Mutating an antibody Fv against an S100 protein

The surface this antibody Fv covered on its target, an S100 protein, was mostly helical, with a hydrophobic patch bordered by charged side chains and stretches of loop. Every structure and outcome here reflects how a structure prediction model saw the interface, and none was measured in a lab.

Target sequence: MAKMSSPTETERCIESLIAVFQKYAGKDGNKTNLSKTEFLSFMNTELAAFTKSQKDAGVLDRMMKRLDVNSDGQLDFQEFLNLIGGLAVACHESLTSSRKFI

Starting Fv: VH: QVQLVQSGAEVKKPGSSVKVSCKASGGSFVLDVIHWVRQAPGQGLEWIGRILVIAGKANYNQKFKGRATITADKSTSTAYMELSSLRSEDTAVYYCARRSLVGPGSDVYWGQGTLVTVSS VL: QIQLTQSPSSLSASVGDRVTITCSASSSDSDIYWYQQKPGKAPKAWIYYGTNLVSGVPSRFSGSGSGTDYTLTISSLQPEDFATYYCQQEYGVLWTFGGGTKVEIK

Predicted starting complex, target first:
Amino acid sequence: MAKMSSPTETERCIESLIAVFQKYAGKDGNKTNLSKTEFLSFMNTELAAFTKSQKDAGVLDRMMKRLDVNSDGQLDFQEFLNLIGGLAVACHESLTSSRKFI
Amino acid sequence: QVQLVQSGAEVKKPGSSVKVSCKASGGSFVLDVIHWVRQAPGQGLEWIGRILVIAGKANYNQKFKGRATITADKSTSTAYMELSSLRSEDTAVYYCARRSLVGPGSDVYWGQGTLVTVSS
Amino acid sequence: QIQLTQSPSSLSASVGDRVTITCSASSSDSDIYWYQQKPGKAPKAWIYYGTNLVSGVPSRFSGSGSGTDYTLTISSLQPEDFATYYCQQEYGVLWTFGGGTKVEIK
Repeated sequence: MAKMSSPTETERCIESLIAVFQKYAGKDGNKTNLSKTEFLSFMNTELAAFTKSQKDAGVLDRMMKRLDVNSDGQLDFQEFLNLIGGLAVACHESLTSSRKFI
Repeated sequence: QVQLVQSGAEVKKPGSSVKVSCKASGGSFVLDVIHWVRQAPGQGLEWIGRILVIAGKANYNQKFKGRATITADKSTSTAYMELSSLRSEDTAVYYCARRSLVGPGSDVYWGQGTLVTVSS
Repeated sequence: QIQLTQSPSSLSASVGDRVTITCSASSSDSDIYWYQQKPGKAPKAWIYYGTNLVSGVPSRFSGSGSGTDYTLTISSLQPEDFATYYCQQEYGVLWTFGGGTKVEIK
């Protein structure tokens, strides 16, 4: 996403998601992907309340393995967005229906 | 409550294709990983593949690569498994199994199974 | 490539007997699961992460093991335990099942 002059609220959200990904990605030298360590750091920092709600010490390892479609131990930006979008949809569903968010 | 309801039994000729559906209710389908497992009469469980619903991407047992296609339709909360070039040895009960990307490891839910019979 | 060797393939035992089923993985992983399957029914989750009983599973069942070698034990076999038991490994995106152990009650 190119930088925008006077961005709208939605544009700011997009810029923030990119910035958060970039903040955690590439500390091991690969800025295009989150390593397992970087993913754990992201989840424990940026989604700490969600992570705590899972009540499973190994939850992040298992999530990473299940998200990692190509089994390379890394998450690219598309996979990162898929996770964020899935969580957002699940949250929205719980607010607009009687179904509980997992 | 989480439920998986599969399409009905099918009788197919060799060389044709079958497409089995698996409709999910309860939970959040977008966070699901849907696995497909088959069981030939008197035999054990055999993994076919899975789909990560949020990505729309599937992974396959190498044995079925090229013949199996697993898809999901988020709008109907339904996963599909299509198996082509059917042979008599593909006669089996086909199960879908649901595991969430999140949630406890104890939570695996199975469909009721779909009998596919391949005969001339 | 990933293999689970489950043994024995079948056994017969009396009510009250201690029954042991083994599962050996070709790769070390703590994500071993056990399923119970009765004839004509879908498998049921029974033990997860090698040692944890799924809610509602009787306490006479236990799971043990680590690394590549895992065991399901029934401390005192009951008539309702007649079933086939499968171990399963989740390795990355892949699922692999053991060959199954049919438990018959004499």

Binder residues are marked HC (heavy chain) or LC (light chain), and unmarked residues belong to the target. Numbering is sequential along each chain and follows no antibody scheme. Each candidate was made from the template, meaning the best design up to that point.

The first candidate changed HC Leu31 to Gln and HC Ala55 to His. The leucine had rested against Gly86, Leu87, Ala90 and Phe101, while the alanine only grazed Asn82. By the model, this design was much less likely to bind. It had no reliable placement on the target. Putting a polar amide into a nonpolar patch was a plausible cause, though the histidine may have contributed.

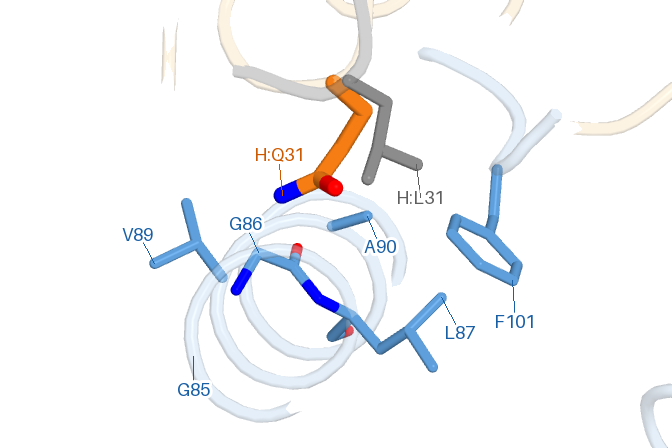
HC Leu31 to Gln, laid onto the template's pose near Gly86, Leu87, Ala90 and Phe101, with the old side chain gray, the new one orange and target residues blue. Dashes in these pictures mark polar contacts in a single prediction; the text goes by what most predictions agree on, which may be fewer bonds.

Next came HC Ser28 to Asn, at a CDR-H1 position that hydrogen bonded to Glu93. The model judged it less likely to bind and left its pose uncertain. Asparagine can also donate a hydrogen bond, but its longer reach may have suited the glutamate less well.

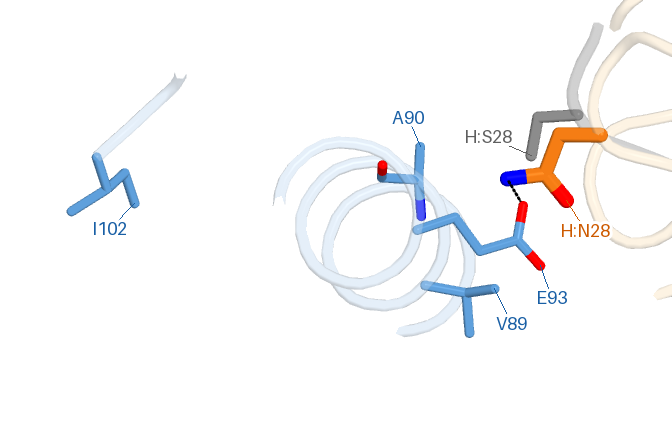
HC Ser28 to Asn, beside Val89, Ala90 and Glu93.

HC Ile54 to Phe altered a CDR-H2 residue that lay against Asn82. Binding became far less likely in the prediction. No dependable contacts could be read, but the ring was probably too bulky or rigid for this spot against the helix.

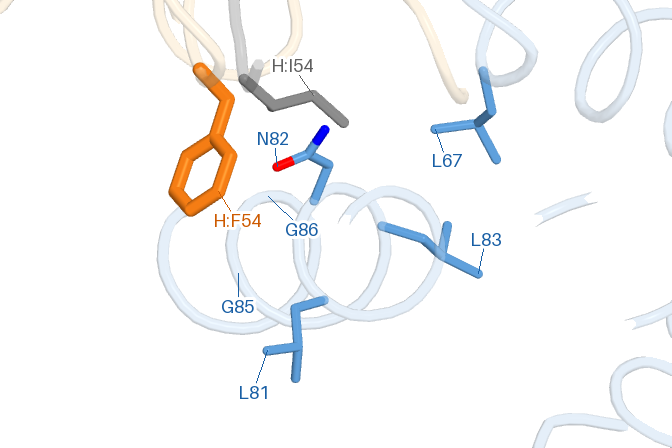
HC Ile54 to Phe, with Leu67, Asn82 and Leu83.

In the same loop, HC Leu52 to His replaced a side chain that touched Leu67 and Val69. This candidate was much less likely to bind, according to the model, which could not settle on a complex. Two aliphatic partners presumably offered little to a polar imidazole.

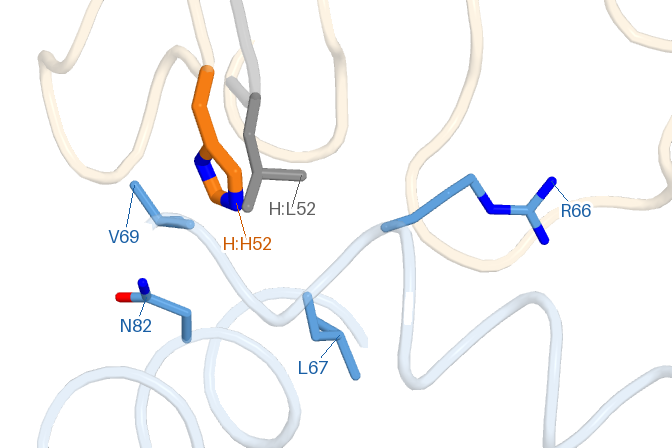
HC Leu52 to His, near Leu67 and Val69.

Another candidate combined HC Arg50 to Lys with LC Val93 to Asp. The arginine had hydrogen bonded to the backbone of Arg66, and the valine had brushed Lys65, Asp68, Val69 and Ser71. The model rated the pair less likely to bind. The aspartate formed a salt bridge with Arg66, but the lysine hardly reached that residue. HC Leu52 also lost contact with Leu67, and LC Asp31 lost its salt bridge to Arg62. Together these losses seem to have outweighed the new charge pair.

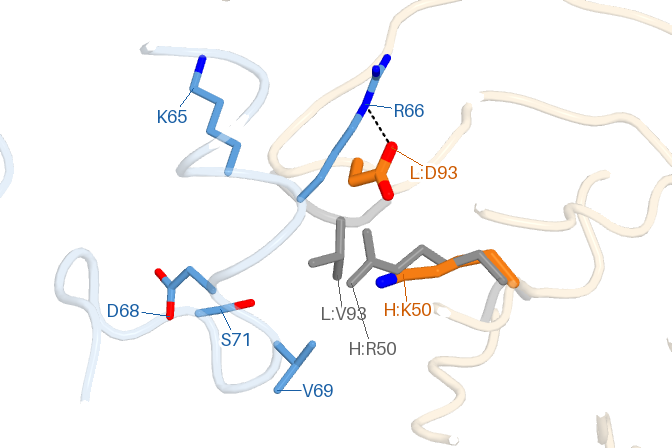
LC Val93 to Asp and HC Arg50 to Lys, around Lys65, Arg66, Asp68 and Val69.

LC Tyr49 to Phe removed the hydroxyl from a CDR-L2 residue that leaned on Arg62 and hydrogen bonded to both it and Asp56. The predicted likelihood of binding fell. The ring lay against both residues but made neither hydrogen bond, which suggested that the hydroxyl mattered.

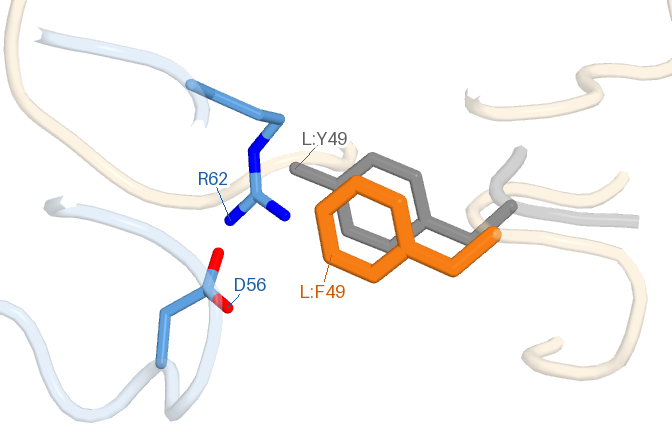
LC Tyr49 to Phe, with Asp56 and Arg62.

HC Asn59 to Trp was then paired with LC Tyr49 to Asp. The asparagine had hydrogen bonded to the Val69 backbone, and the tyrosine to Asp56 and Arg62. By the model, the result was far less likely to bind. Its pose was unresolved. Repulsion from Asp56 or crowding by the tryptophan could each have been responsible.

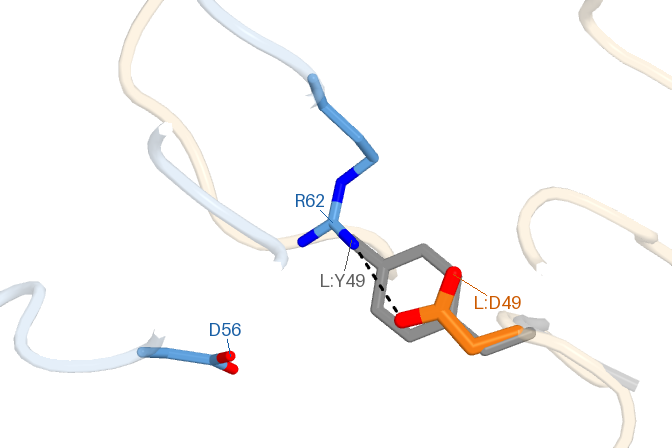
LC Tyr49 to Asp, with Asp56 and Arg62.

In CDR-H3, HC Leu101 to Tyr changed a residue nestled among Met63, Arg66 and Leu67. The model found this candidate less likely to bind and could not place it with confidence. A larger ring with a polar tip probably fitted that largely nonpolar site poorly.

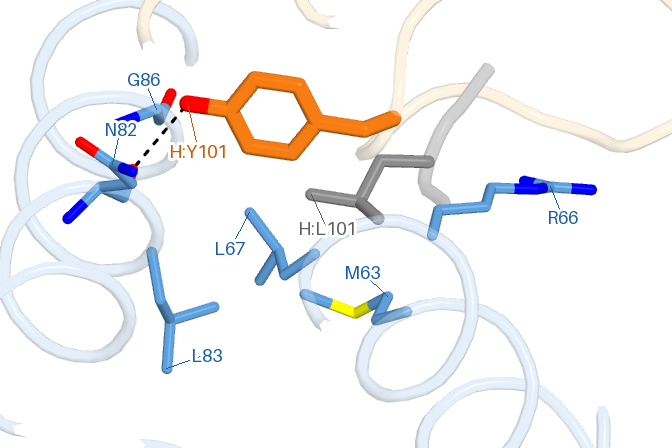
HC Leu101 to Tyr, among Met63, Arg66, Leu67 and Leu83.

Its neighbors were mutated together, HC Ser100 to Trp and HC Val102 to Met. The serine's backbone had hydrogen bonded to Arg66, and the valine had touched Phe50 and Met63. Binding was predicted to be less likely. No trustworthy pose emerged, so overcrowding by the larger side chains was only a guess.

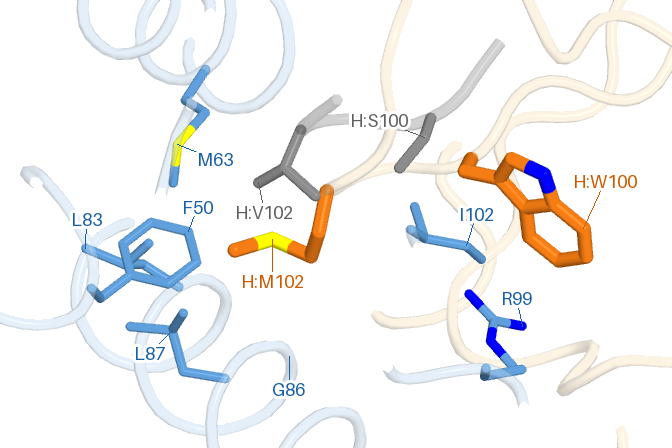
HC Ser100 to Trp and HC Val102 to Met, near Phe50, Met63, Leu83 and Leu87.

The following candidate carried HC Ile54 to Leu and HC Val102 to Asn, replacing residues that met Asn82, and Phe50 and Met63, respectively. It was more likely to bind, by the model, and became the template. The leucine reached Leu67 and Leu83 as well as Asn82. The asparagine kept the valine's partners and added a hydrogen bond to Gln54. The HC Gly103 backbone traded its bond to Gln54 for one to Arg66, which the HC Leu101 backbone also engaged. Either a better aliphatic fit or an amide at the polar edge of the patch could have explained the gain.

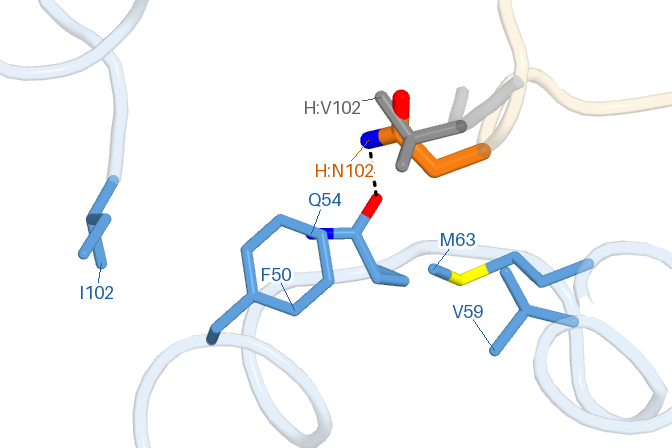
HC Val102 to Asn, with Phe50, Gln54 and Met63.

On that template, LC Val93 to Tyr enlarged the CDR-L3 residue that skimmed Lys65, Asp68, Val69 and Ser71. The model considered it less likely to bind. The tyrosine made only the same glancing contacts, while HC Leu54 lost Leu83 and the HC Gly27 backbone lost a hydrogen bond to target Arg99. The local contacts did not explain those distant losses.

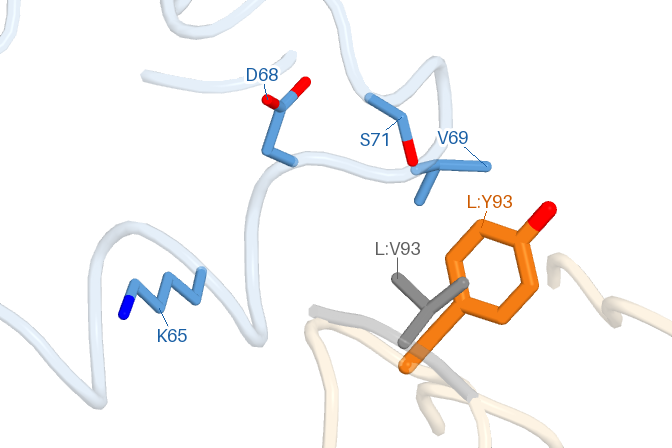
LC Val93 to Tyr, near Lys65, Asp68, Val69 and Ser71.

HC Asp107 to Glu lengthened a CDR-H3 residue that had no consistent contact with the target. This made binding more likely in the model's view, and the mutation was carried forward. The glutamate found no stable partner in this candidate either, and HC Gly103 lost its bond to Arg66, so the contacts left the gain unexplained.

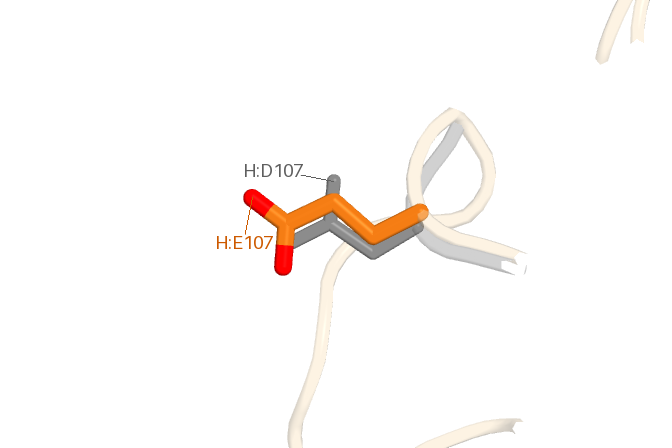
HC Asp107 to Glu, with no target residue close enough to draw.

HC Leu54 to Gln was tried together with LC Val93 to Tyr. In this template the leucine sat against Leu67 and Asn82, and the valine still just brushed Lys65 and the adjoining loop. The candidate came out much less likely to bind, with no reliable pose from the model. The tyrosine alone had cost less on the previous template, which pointed to the loss of a hydrophobic side chain at HC 54 as an added penalty.

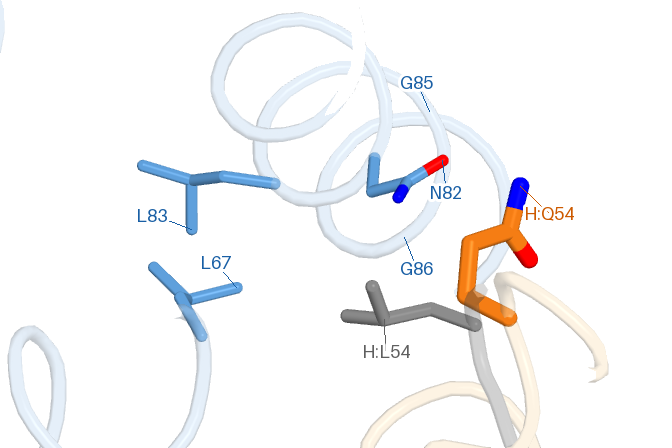
HC Leu54 to Gln, beside Leu67, Asn82 and Leu83.

Then came HC Ala55 to Phe with HC Arg99 to Ile. The alanine had scarcely reached Asn82, and the arginine had lain against Arg66, bringing two positive charges together. The model saw this pair as more likely to bind, and both mutations joined the template. The phenylalanine spread across Leu67, Val69, Glu79 and Asn82, and the isoleucine stayed against Arg66. HC Leu52 picked up Val69, HC Pro104 met Lys55, and HC Gly103 recovered its bond to Arg66. Added burial and relief of repulsion were both plausible reasons, and neither was tested alone.

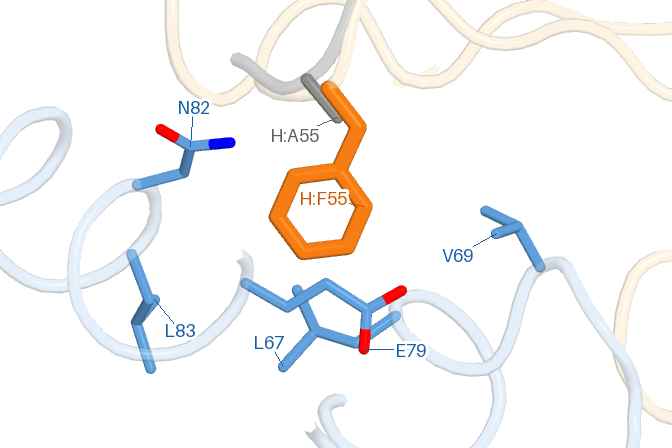
HC Ala55 to Phe, with Leu67, Val69, Glu79 and Asn82.

LC Asp29 to Trp and LC Glu90 to Asp changed residues that formed salt bridges with Lys65 and Arg66, respectively. The modelled likelihood of binding dropped sharply. Each new residue made only faint contact with the former partner, and packing against Val69 by HC Leu52, Gln54 by HC Asn102 and Lys55 by HC Pro104 disappeared. Removing one charge and shortening the reach of the other probably broke the bridges.

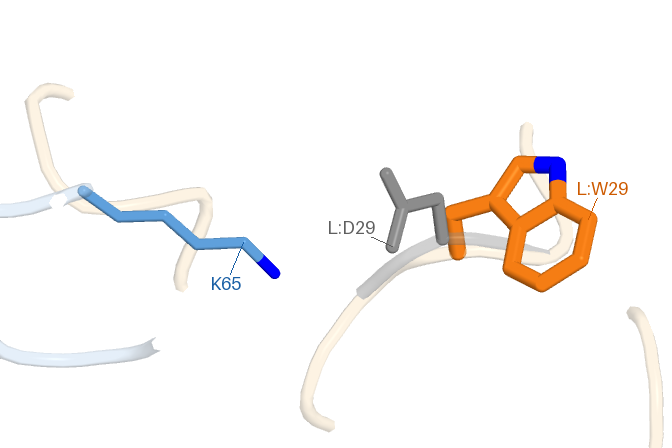
LC Asp29 to Trp, beside Lys65.

HC Asn102 to Asp put a charge on the residue that touched Phe50, Gln54 and Met63 and hydrogen bonded to Gln54. It was less likely to bind, by the model. The hydrogen bond survived, but the Met63 contact went, as did the HC Pro104 contact with Lys55 and the LC Asp29 bridge to Lys65. A carboxylate was probably costlier to bury there than a neutral amide.

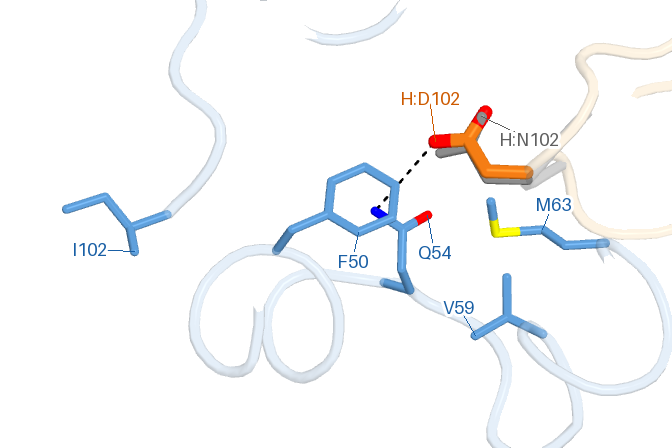
HC Asn102 to Asp, with Phe50, Gln54 and Met63.

HC Asn102 to Ser, at that same site, was combined with LC Tyr49 to Lys, where the tyrosine had lain against Asp56 and Arg62 and hydrogen bonded to Asp56. The prediction made this candidate less likely to bind. The serine kept Met63 and bonded to Arg62 through its backbone, but gave up Phe50 and Gln54. The lysine bridged to Asp56 while sitting near the positive Arg62. New contacts from HC Val33 to Arg66 and HC Gly103 to Arg62 apparently did not make up for losing the LC Asp29 and LC Asp31 salt bridges and the HC Pro104 contact.

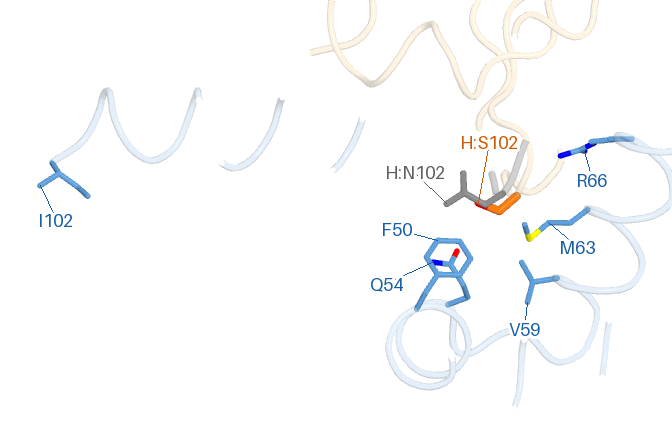
HC Asn102 to Ser, near Phe50, Gln54, Met63 and Arg66.

The best design overall carried HC Ile54 to Leu, HC Ala55 to Phe, HC Arg99 to Ile, HC Val102 to Asn and HC Asp107 to Glu, with the light chain unchanged. By the model, it was far more likely to bind than the starting Fv. Its interface was predicted with confidence and included a salt bridge from HC Glu107 to Lys55, which had not been seen when that mutation was introduced.

Final Fv: VH: QVQLVQSGAEVKKPGSSVKVSCKASGGSFVLDVIHWVRQAPGQGLEWIGRILVLFGKANYNQKFKGRATITADKSTSTAYMELSSLRSEDTAVYYCARISLNGPGSEVYWGQGTLVTVSS VL: QIQLTQSPSSLSASVGDRVTITCSASSSDSDIYWYQQKPGKAPKAWIYYGTNLVSGVPSRFSGSGSGTDYTLTISSLQPEDFATYYCQQEYGVLWTFGGGTKVEIK

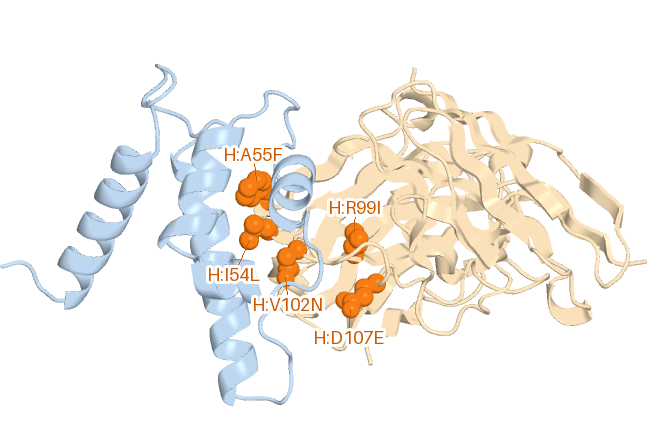
The final complex, with the target pale blue, the binder pale orange and side chains that differ from the start as orange spheres.

For this target, the predictions favored a hydrophobic heavy chain center, with leucines at HC 31, 52, 54 and 101 covering Met63, Leu67, Val69, Leu83 and Leu87. Candidates with aromatic or polar replacements at those positions all fared worse. Phenylalanine at HC 55, an uncharged residue at HC 99 beside Arg66, and a neutral amide at HC 102 facing Gln54 were favored too, although each arrived with a second mutation.

Around that center, the predictions preferred serine at HC 28 for Glu93, arginine at HC 50 for the Arg66 backbone, and tyrosine with its hydroxyl at LC 49. They also favored keeping LC Asp29, LC Asp31 and LC Glu90 opposite Lys65, Arg62 and Arg66. The changes to avoid were a negative charge at HC 102, a bulky ring at LC 93, and mutations that gave up those light chain salt bridges.